# Fitting a nanobody to a winged helix-turn-helix protein

How does one binder hold both a charged helical face and the edge of a strand? The helix presents acidic and basic side chains among small hydrophobic patches, while the strand exposes backbone groups that can form hydrogen bonds. This is the problem a nanobody faces on our target, a winged helix-turn-helix domain-containing protein from Oscillospiraceae.

The target: MNERETQKKIILEHLTAGEKLTPADAFRLTGSTRLSARIYDLRRDGYVINTEMITVRNRFGRTATVAQYSMEANSIEQVQ

The starting nanobody: QVQLQESGGGLVQPGGSLRLSCAASGSTDEILYMGWYRQTPGNQRELVATIYDSGLITYADSLKGRFTISRENAENTVYLQMNSLKPEDTAIYYCKYVAVDPGNRIYIYWGQGTQVTVSS

The predicted pose of the binder on its target:
């Protein structure tokens, strides 16, 4: 499994667990700054992934707007 | 498809330890993760710990340091080592198994649950 597919799987694992991921989260998980590219890949695979733009603050009070990705619980089939 | 066998629950005194196990068997799709949840009457199931197929591990913040999730290498069996147990840890503990099929559909399987009771 190549690096791109490994990163994609790790992101899928955490989204399906109900985690909401920002680029900083994805970097901690995969070492990659390419979260939006992996989300594009997952959407092409048919996963329903939402983007929410959120505001974050640093310790100096400066703000930035970043994407936060999540997967809806109703897009996951329950078997038992 | 997937069958989950949980064991290791029971009655224990405060400060004691228990080790839960969950073995997954059957024809399976590609695993994403396994984990443990717990539930008290009248409440939603809450996360205890997740171990991802990638090897990453997540714990509920309030339980970190007392509980340890682990997995047998190359096997679909996970364990939850619970130390320093408190009365508030009393709950039904459920194993969760999550996989993806070739059509990219996500499936969640739950175990039957095992009771853990911490009482003096």
């Amino acid at each position: 499994m190549n690096e791109r597919e490994t990163q994609k799987k790790i992101i899928l694992e955490h989204l399906t667990a109900g985690e909401k991921l920002t680029p900083a989260d994805a970097f901690r998980l995969t070492g990659s700054t390419r979260l939006s590219a992996r989300i594009y890949d997952l959407r092409r695979d048919g996963y329903v992934i939402n983007t929410e733009m959120i505001t974050v603050r640093n310790r100096f009070g400066r703000t930035a707007t970043v994407a936060q990705y999540s997967m809806e619980a109703n897009s996951i089939e329950q078997v038992q | 498809q997937v069958q989950l066998q949980e064991s290791g629950g029971g009655l224990v005194q405060p400060g004691g330890s228990l080790r839960l196990s969950c073995a997954a068997s059957g024809s399976t799709d590609e695993i994403l993760y396994m984990g443990w949840y717990r539930q008290t009457p009248g409440n939603q199931r809450e996360l205890v710990a997740t171990i991802y197929d990638s090897g990453l591990i997540t714990y509920a913040d309030s339980l970190k340091g007392r509980f340890t999730i682990s997995r047998e290498n190359a096997e679909n069996t996970v364990y939850l080592q619970m130390n320093s147990l408190k009365p508030e840890d009393t709950a039904i503990y459920y194993c969760k198994y999550v996989a993806v099929d070739p059509g990219n559909r996500i499936y969640i399987y739950w175990g039957q649950g095992t009771q853990v009771t911490v009482s003096s």

Numbering runs sequentially along each chain, without an antibody scheme. Every structure and outcome here is a computed prediction, not a laboratory measurement. All mutations are in the binder, each made on the best design so far, the incumbent.

## 1. I106Y

In CDR3, I106 rests against target L12, T16, Y47 and I76 and pairs its backbone with target E77. Relative to the incumbent, I106Y makes a far poorer predicted binder. No reliable pose emerges; perhaps the ring is too large for this niche.

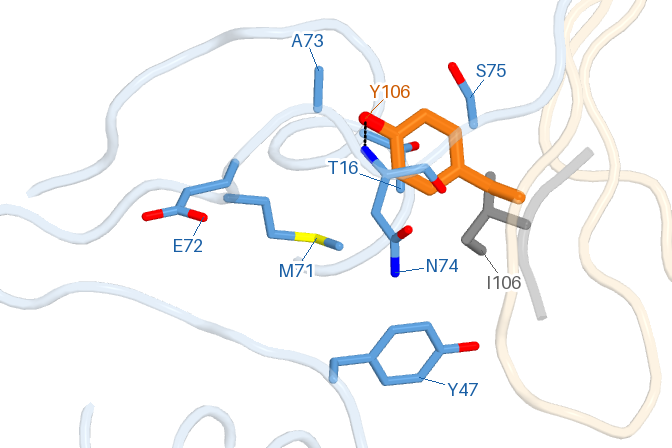
I106Y, with the old side chain gray, the new one orange, and target residues including T16, Y47 and M71 blue. Dashes in these pictures mark polar contacts in a single prediction; a bond that most other predictions lack is treated as absent in the text.

## 2. Y52N

In CDR2, Y52 lies on target E13, H14 and A17 and hydrogen-bonds to target E19. With Y52N, predicted affinity declines steeply. The mutant cannot be placed with confidence, plausibly because a small amide cannot cover the helix as a ring does.

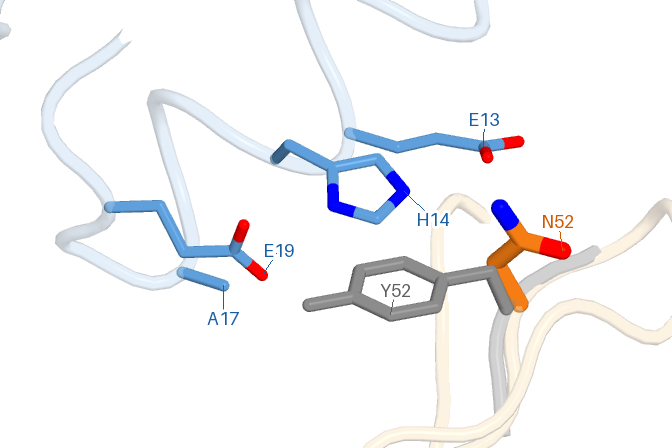
Y52N, laid onto the earlier design's pose, with target E13, H14, A17 and E19.

## 3. D53E and N104D

Binder D53 forms a salt bridge with target K9, close to target E13, while binder N104 hydrogen-bonds to target Y47 and the D45 backbone. The pair is likely a large setback. The pose is uncertain and either mutation could be responsible, though aspartate notably cannot donate a hydrogen bond to a backbone carbonyl.

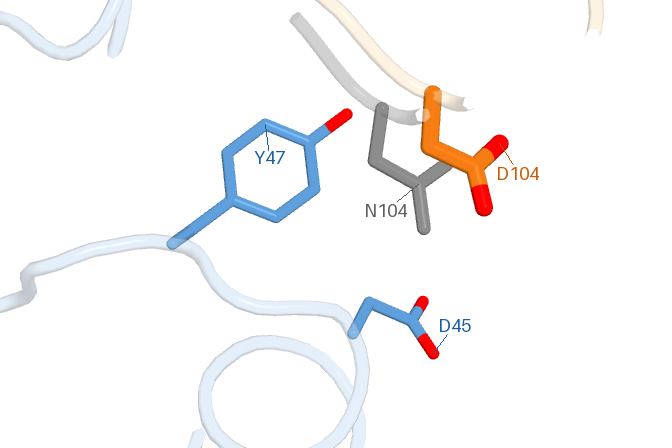
N104D with target D45 and Y47.

## 4. Y33N

In CDR1, Y33 contacts target E13, T16 and A17, bonding to the backbone of the last two. Set against the incumbent, Y33N shows superior predicted binding and is carried forward. N33 bonds to the target's E13 backbone and T16 side chain and still touches A17. The short amide seems well matched to these polar groups.

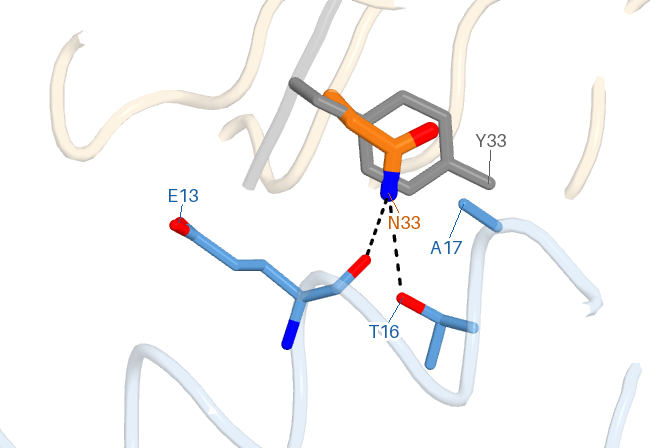
Y33N with target E13, T16 and A17.

## 5. S54N

In CDR2, S54 hydrogen-bonds to target E13 through both backbone and hydroxyl. Modelled in complex, S54N is seemingly a much weaker binder. It finds no dependable pose, so the longer side chain may upset that compact double grip.

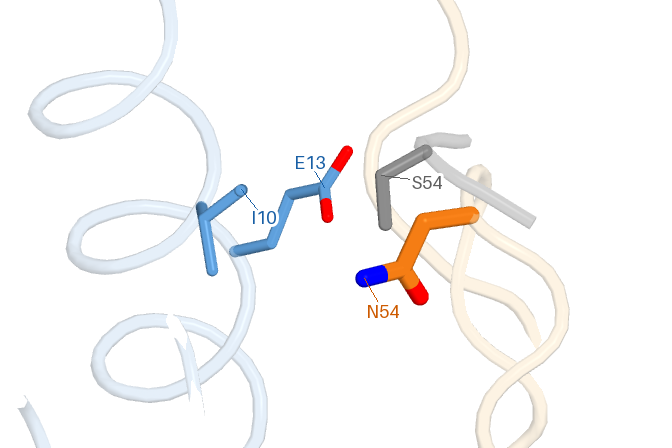
S54N with target I10 and E13.

## 6. Y52F and I108K

Binder Y52 bonds to target E19; I108, in CDR3, touches target I76 and Q78 and pairs backbones with target E77 and V79. The mutant is predicted to bind about as tightly, so the incumbent stays. F52 loses the E19 bond but still covers the helix, while K108 only grazes the strand. The contacts do not explain why these losses cost so little.

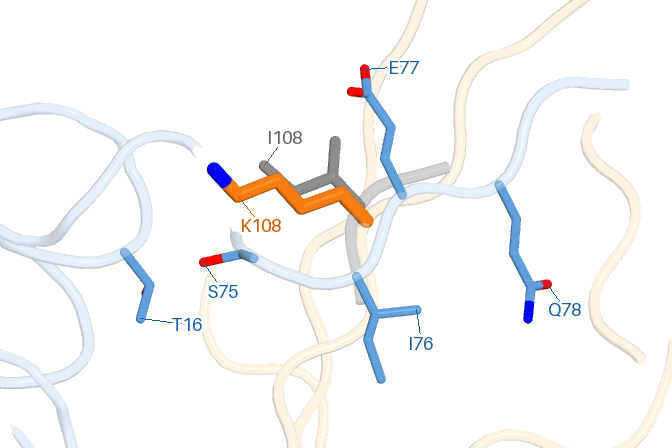
I108K with target I76, E77 and Q78.

## 7. I108E

Now I108, lying against target I76 and Q78, changes alone. I108E makes a better predicted binder and becomes the incumbent. The backbone pairing survives, but the side-chain packing goes, as does binder W110's bond to target Q78. Glutamate may suit an exposed position, although the contacts offer no clear reason for the gain.

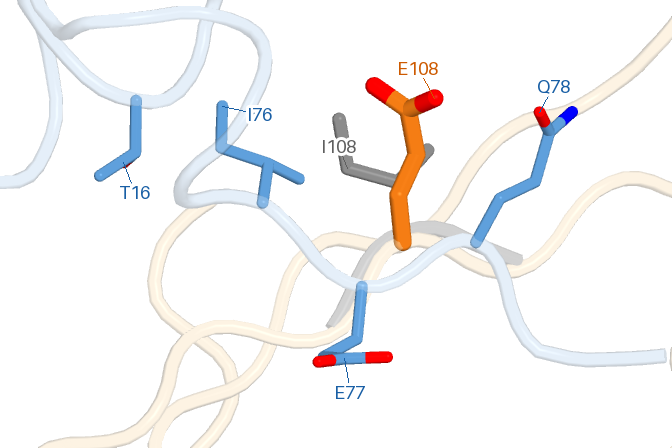
I108E with target I76, E77 and Q78.

## 8. L56Y

In CDR2, L56 only brushes target H14 and L29. Predicted affinity for L56Y shows no real departure from the incumbent, which stays. Tyrosine settles against both residues, suggesting that extra packing at this edge adds little.

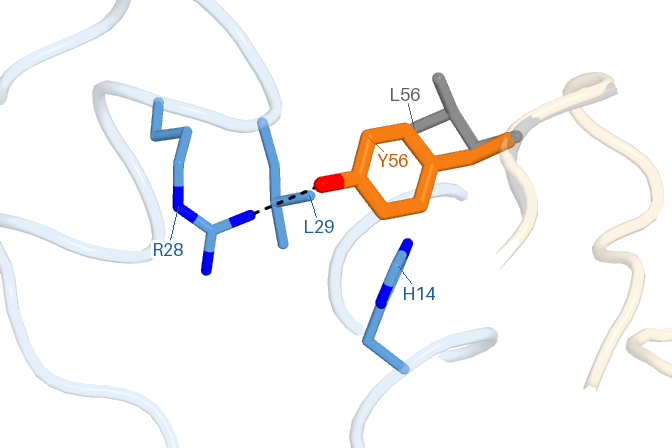
L56Y with target H14, R28 and L29.

## 9. N33Y and Y107L

Binder N33 bonds to target E13 and T16, and Y107, in CDR3, leans on target E77 and V79. The prediction for this pair is a setback. L107 keeps both contacts, whereas Y33 trades the amide's two bonds for one to the target's T16 backbone. That points toward position 33 without isolating it.

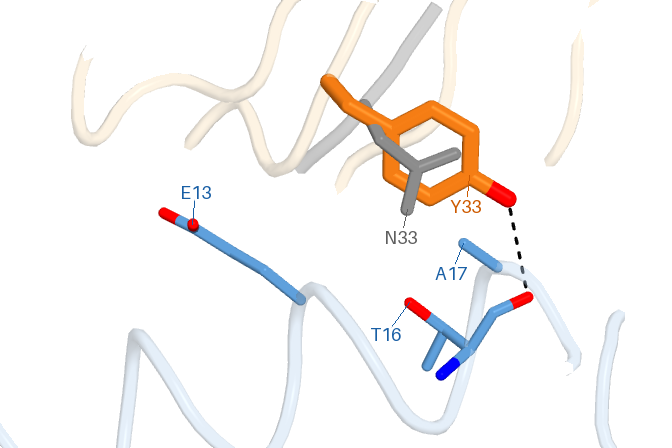
N33Y with target E13, T16 and A17.

## 10. N33Y and R105K

The same reversion at the helix now accompanies a mutation of R105, a CDR3 residue with no lasting target contact. Against the incumbent, computed binding is far inferior. Y33 again lacks the amide's bonds, and K105 stays unengaged. The lost bonds probably contribute, but the contacts leave the steeper fall unexplained.

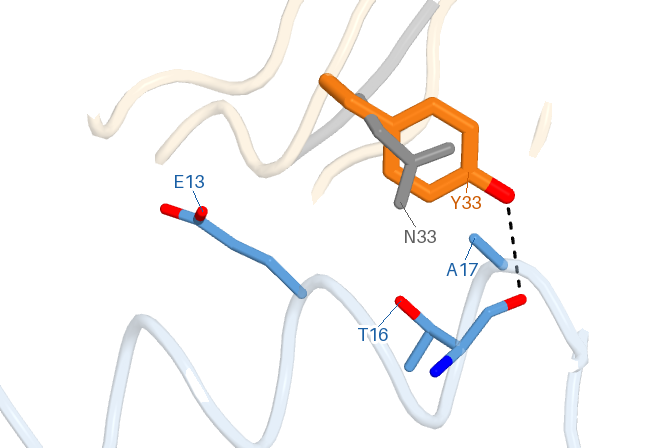
N33Y beside target E13, T16 and A17.

## 11. N33T

Threonine, also small and polar, replaces the asparagine bonded to target E13 and T16. The modelled mutant appears a much weaker binder. T33 scarcely reaches target E13 and makes neither bond, so reach and geometry seem to matter more than polarity alone.

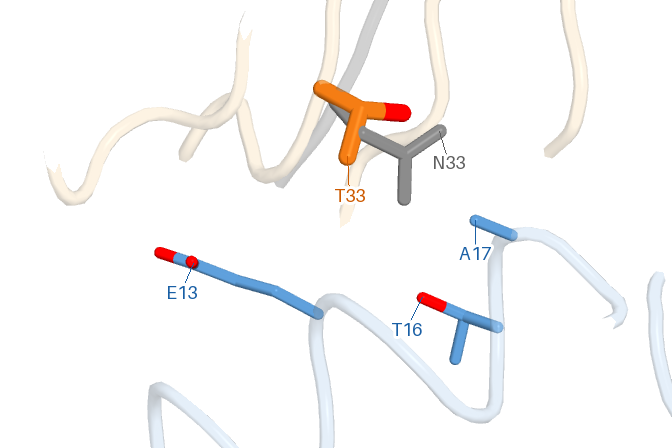
N33T with target E13, T16 and A17.

## 12. I31L and E108A

In CDR1, I31 has no persistent target contact, while binder E108 holds target E77 and V79 by backbone alone. The double mutant is predicted to bind more tightly, and both mutations are kept. L31 just grazes target K9, A108 preserves the pairing, and binder W110 gains bonds to target Q78 and the V79 backbone. A longer strand pairing may be the benefit, though neither mutation can claim it alone.

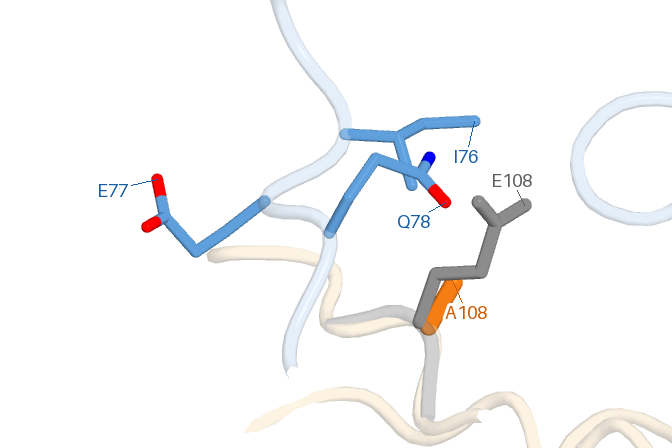
E108A with target I76, E77 and Q78.

## 13. N104M

Binder N104 rests on target Y47, hydrogen-bonding to it and to the target's D45 backbone. Relative to the incumbent, N104M gives a poorer predicted binder. Methionine keeps the packing but loses both bonds, which suggests that the amide's polar contacts matter.

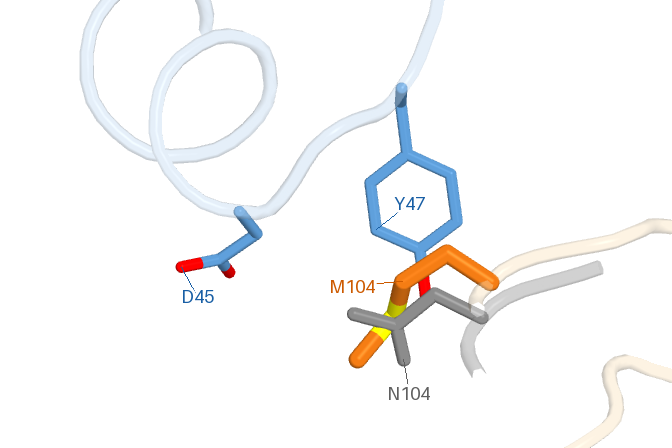
N104M with target D45 and Y47.

## 14. P102S

In CDR3, P102 makes no stable contact with the target. Expected affinity is essentially unchanged by P102S, and the incumbent stays. Serine makes no stable contact either, and the loop apparently manages without proline's rigidity.

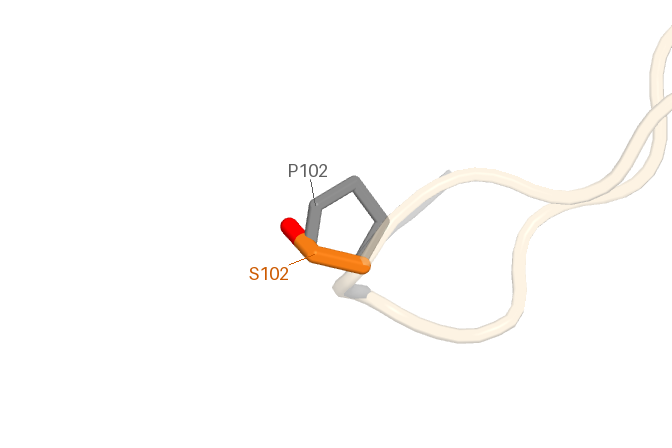
P102S, with no target residue near enough to draw.

## 15. S54F and T58L

Binder S54 grips target E13, while nearby T58 lightly touches target H14 and E19. Together these mutations are likely a major setback. No trustworthy pose results. Losing the serine is a plausible cause, given S54N, but T58L may contribute.

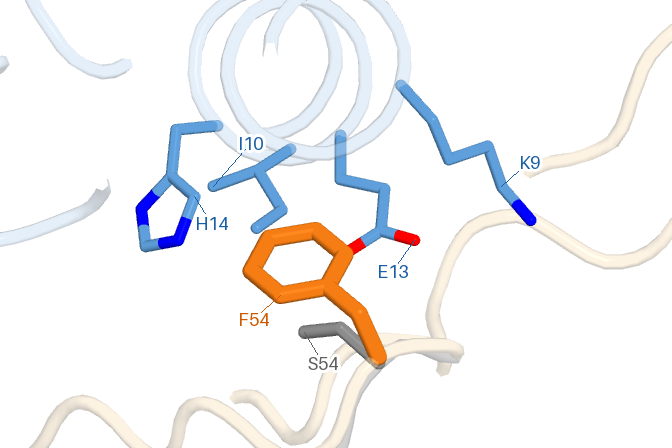
S54F, laid onto the earlier design's pose, with target K9, I10, E13 and H14.

## 16. N33W

A bulky indole replaces the amide that bonds to target E13 and T16. Set against the incumbent, N33W is about equal in predicted binding and is not kept. W33 retains both bonds and adds helix packing, while binder W110 loses its pairing with target V79. Position 33 thus seems to select for these two bonds more than for size.

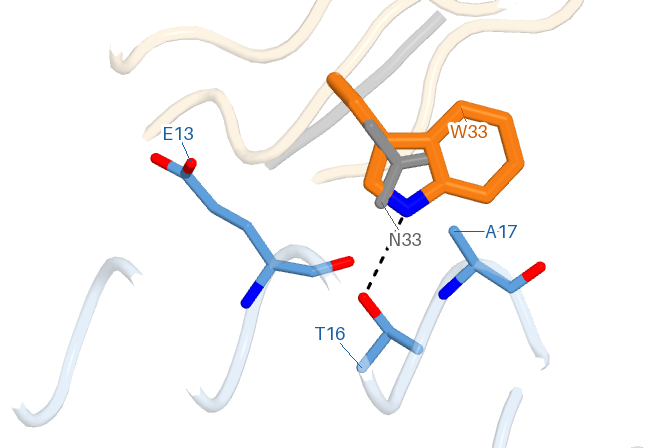
N33W with target E13, T16 and A17.

## 17. L56K and Y109Q

Binder L56 skims target H14 and L29, and Y109, in CDR3, sits against target V79. In the modelled complex, this mutant looks much weaker. K56 touches target L29, and Q109 adds a bond to the target's V79 backbone, but binder N104 loses both its hydrogen bonds and binder V100 leaves target Y47. Local gains may be outweighed by a disturbed CDR3, with either mutation a possible cause.

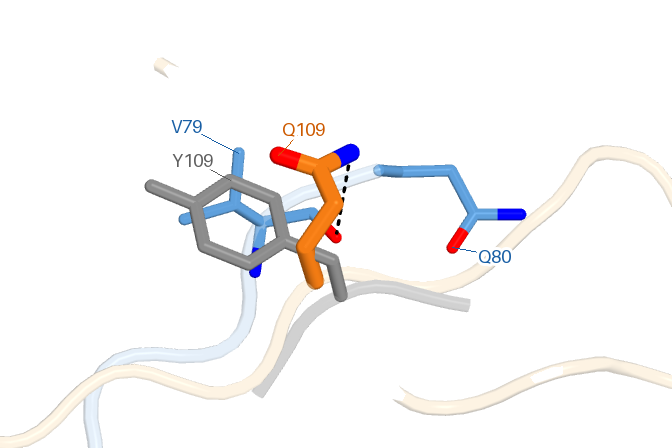
Y109Q with target V79 and Q80.

## What this target wants

The best design is mutant 12, which carries I31L, Y33N and I108A relative to the start and is predicted to bind far better, with a confidently modelled interface.

Its sequence: QVQLQESGGGLVQPGGSLRLSCAASGSTDELLNMGWYRQTPGNQRELVATIYDSGLITYADSLKGRFTISRENAENTVYLQMNSLKPEDTAIYYCKYVAVDPGNRIYAYWGQGTQVTVSS

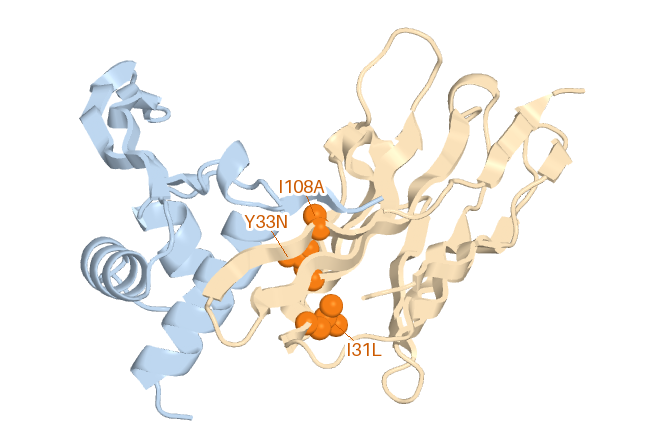
The final complex, with the target pale blue, the binder pale orange, and side chains that differ from the start as orange spheres.

On the helix, the predictions favor a side chain at binder position 33 that bonds to both the target's E13 backbone and T16, as asparagine and tryptophan do. They also favor an aromatic ring at 52 and serine at 54, facing target E13. Binder L32 supplies packing, and binder E30 and D53 form salt bridges with target K9, though none of these three is tested alone.

In CDR3, they favor asparagine at 104 for target D45 and Y47, and isoleucine over tyrosine at 106. Binder residues 106, 108 and 110 pair their backbones with the target strand, and 108 needs no large hydrophobic side chain.

They argue against tyrosine or threonine at 33, a small amide at 52, added bulk at 54 or 106, and any change that costs N104 its hydrogen bonds.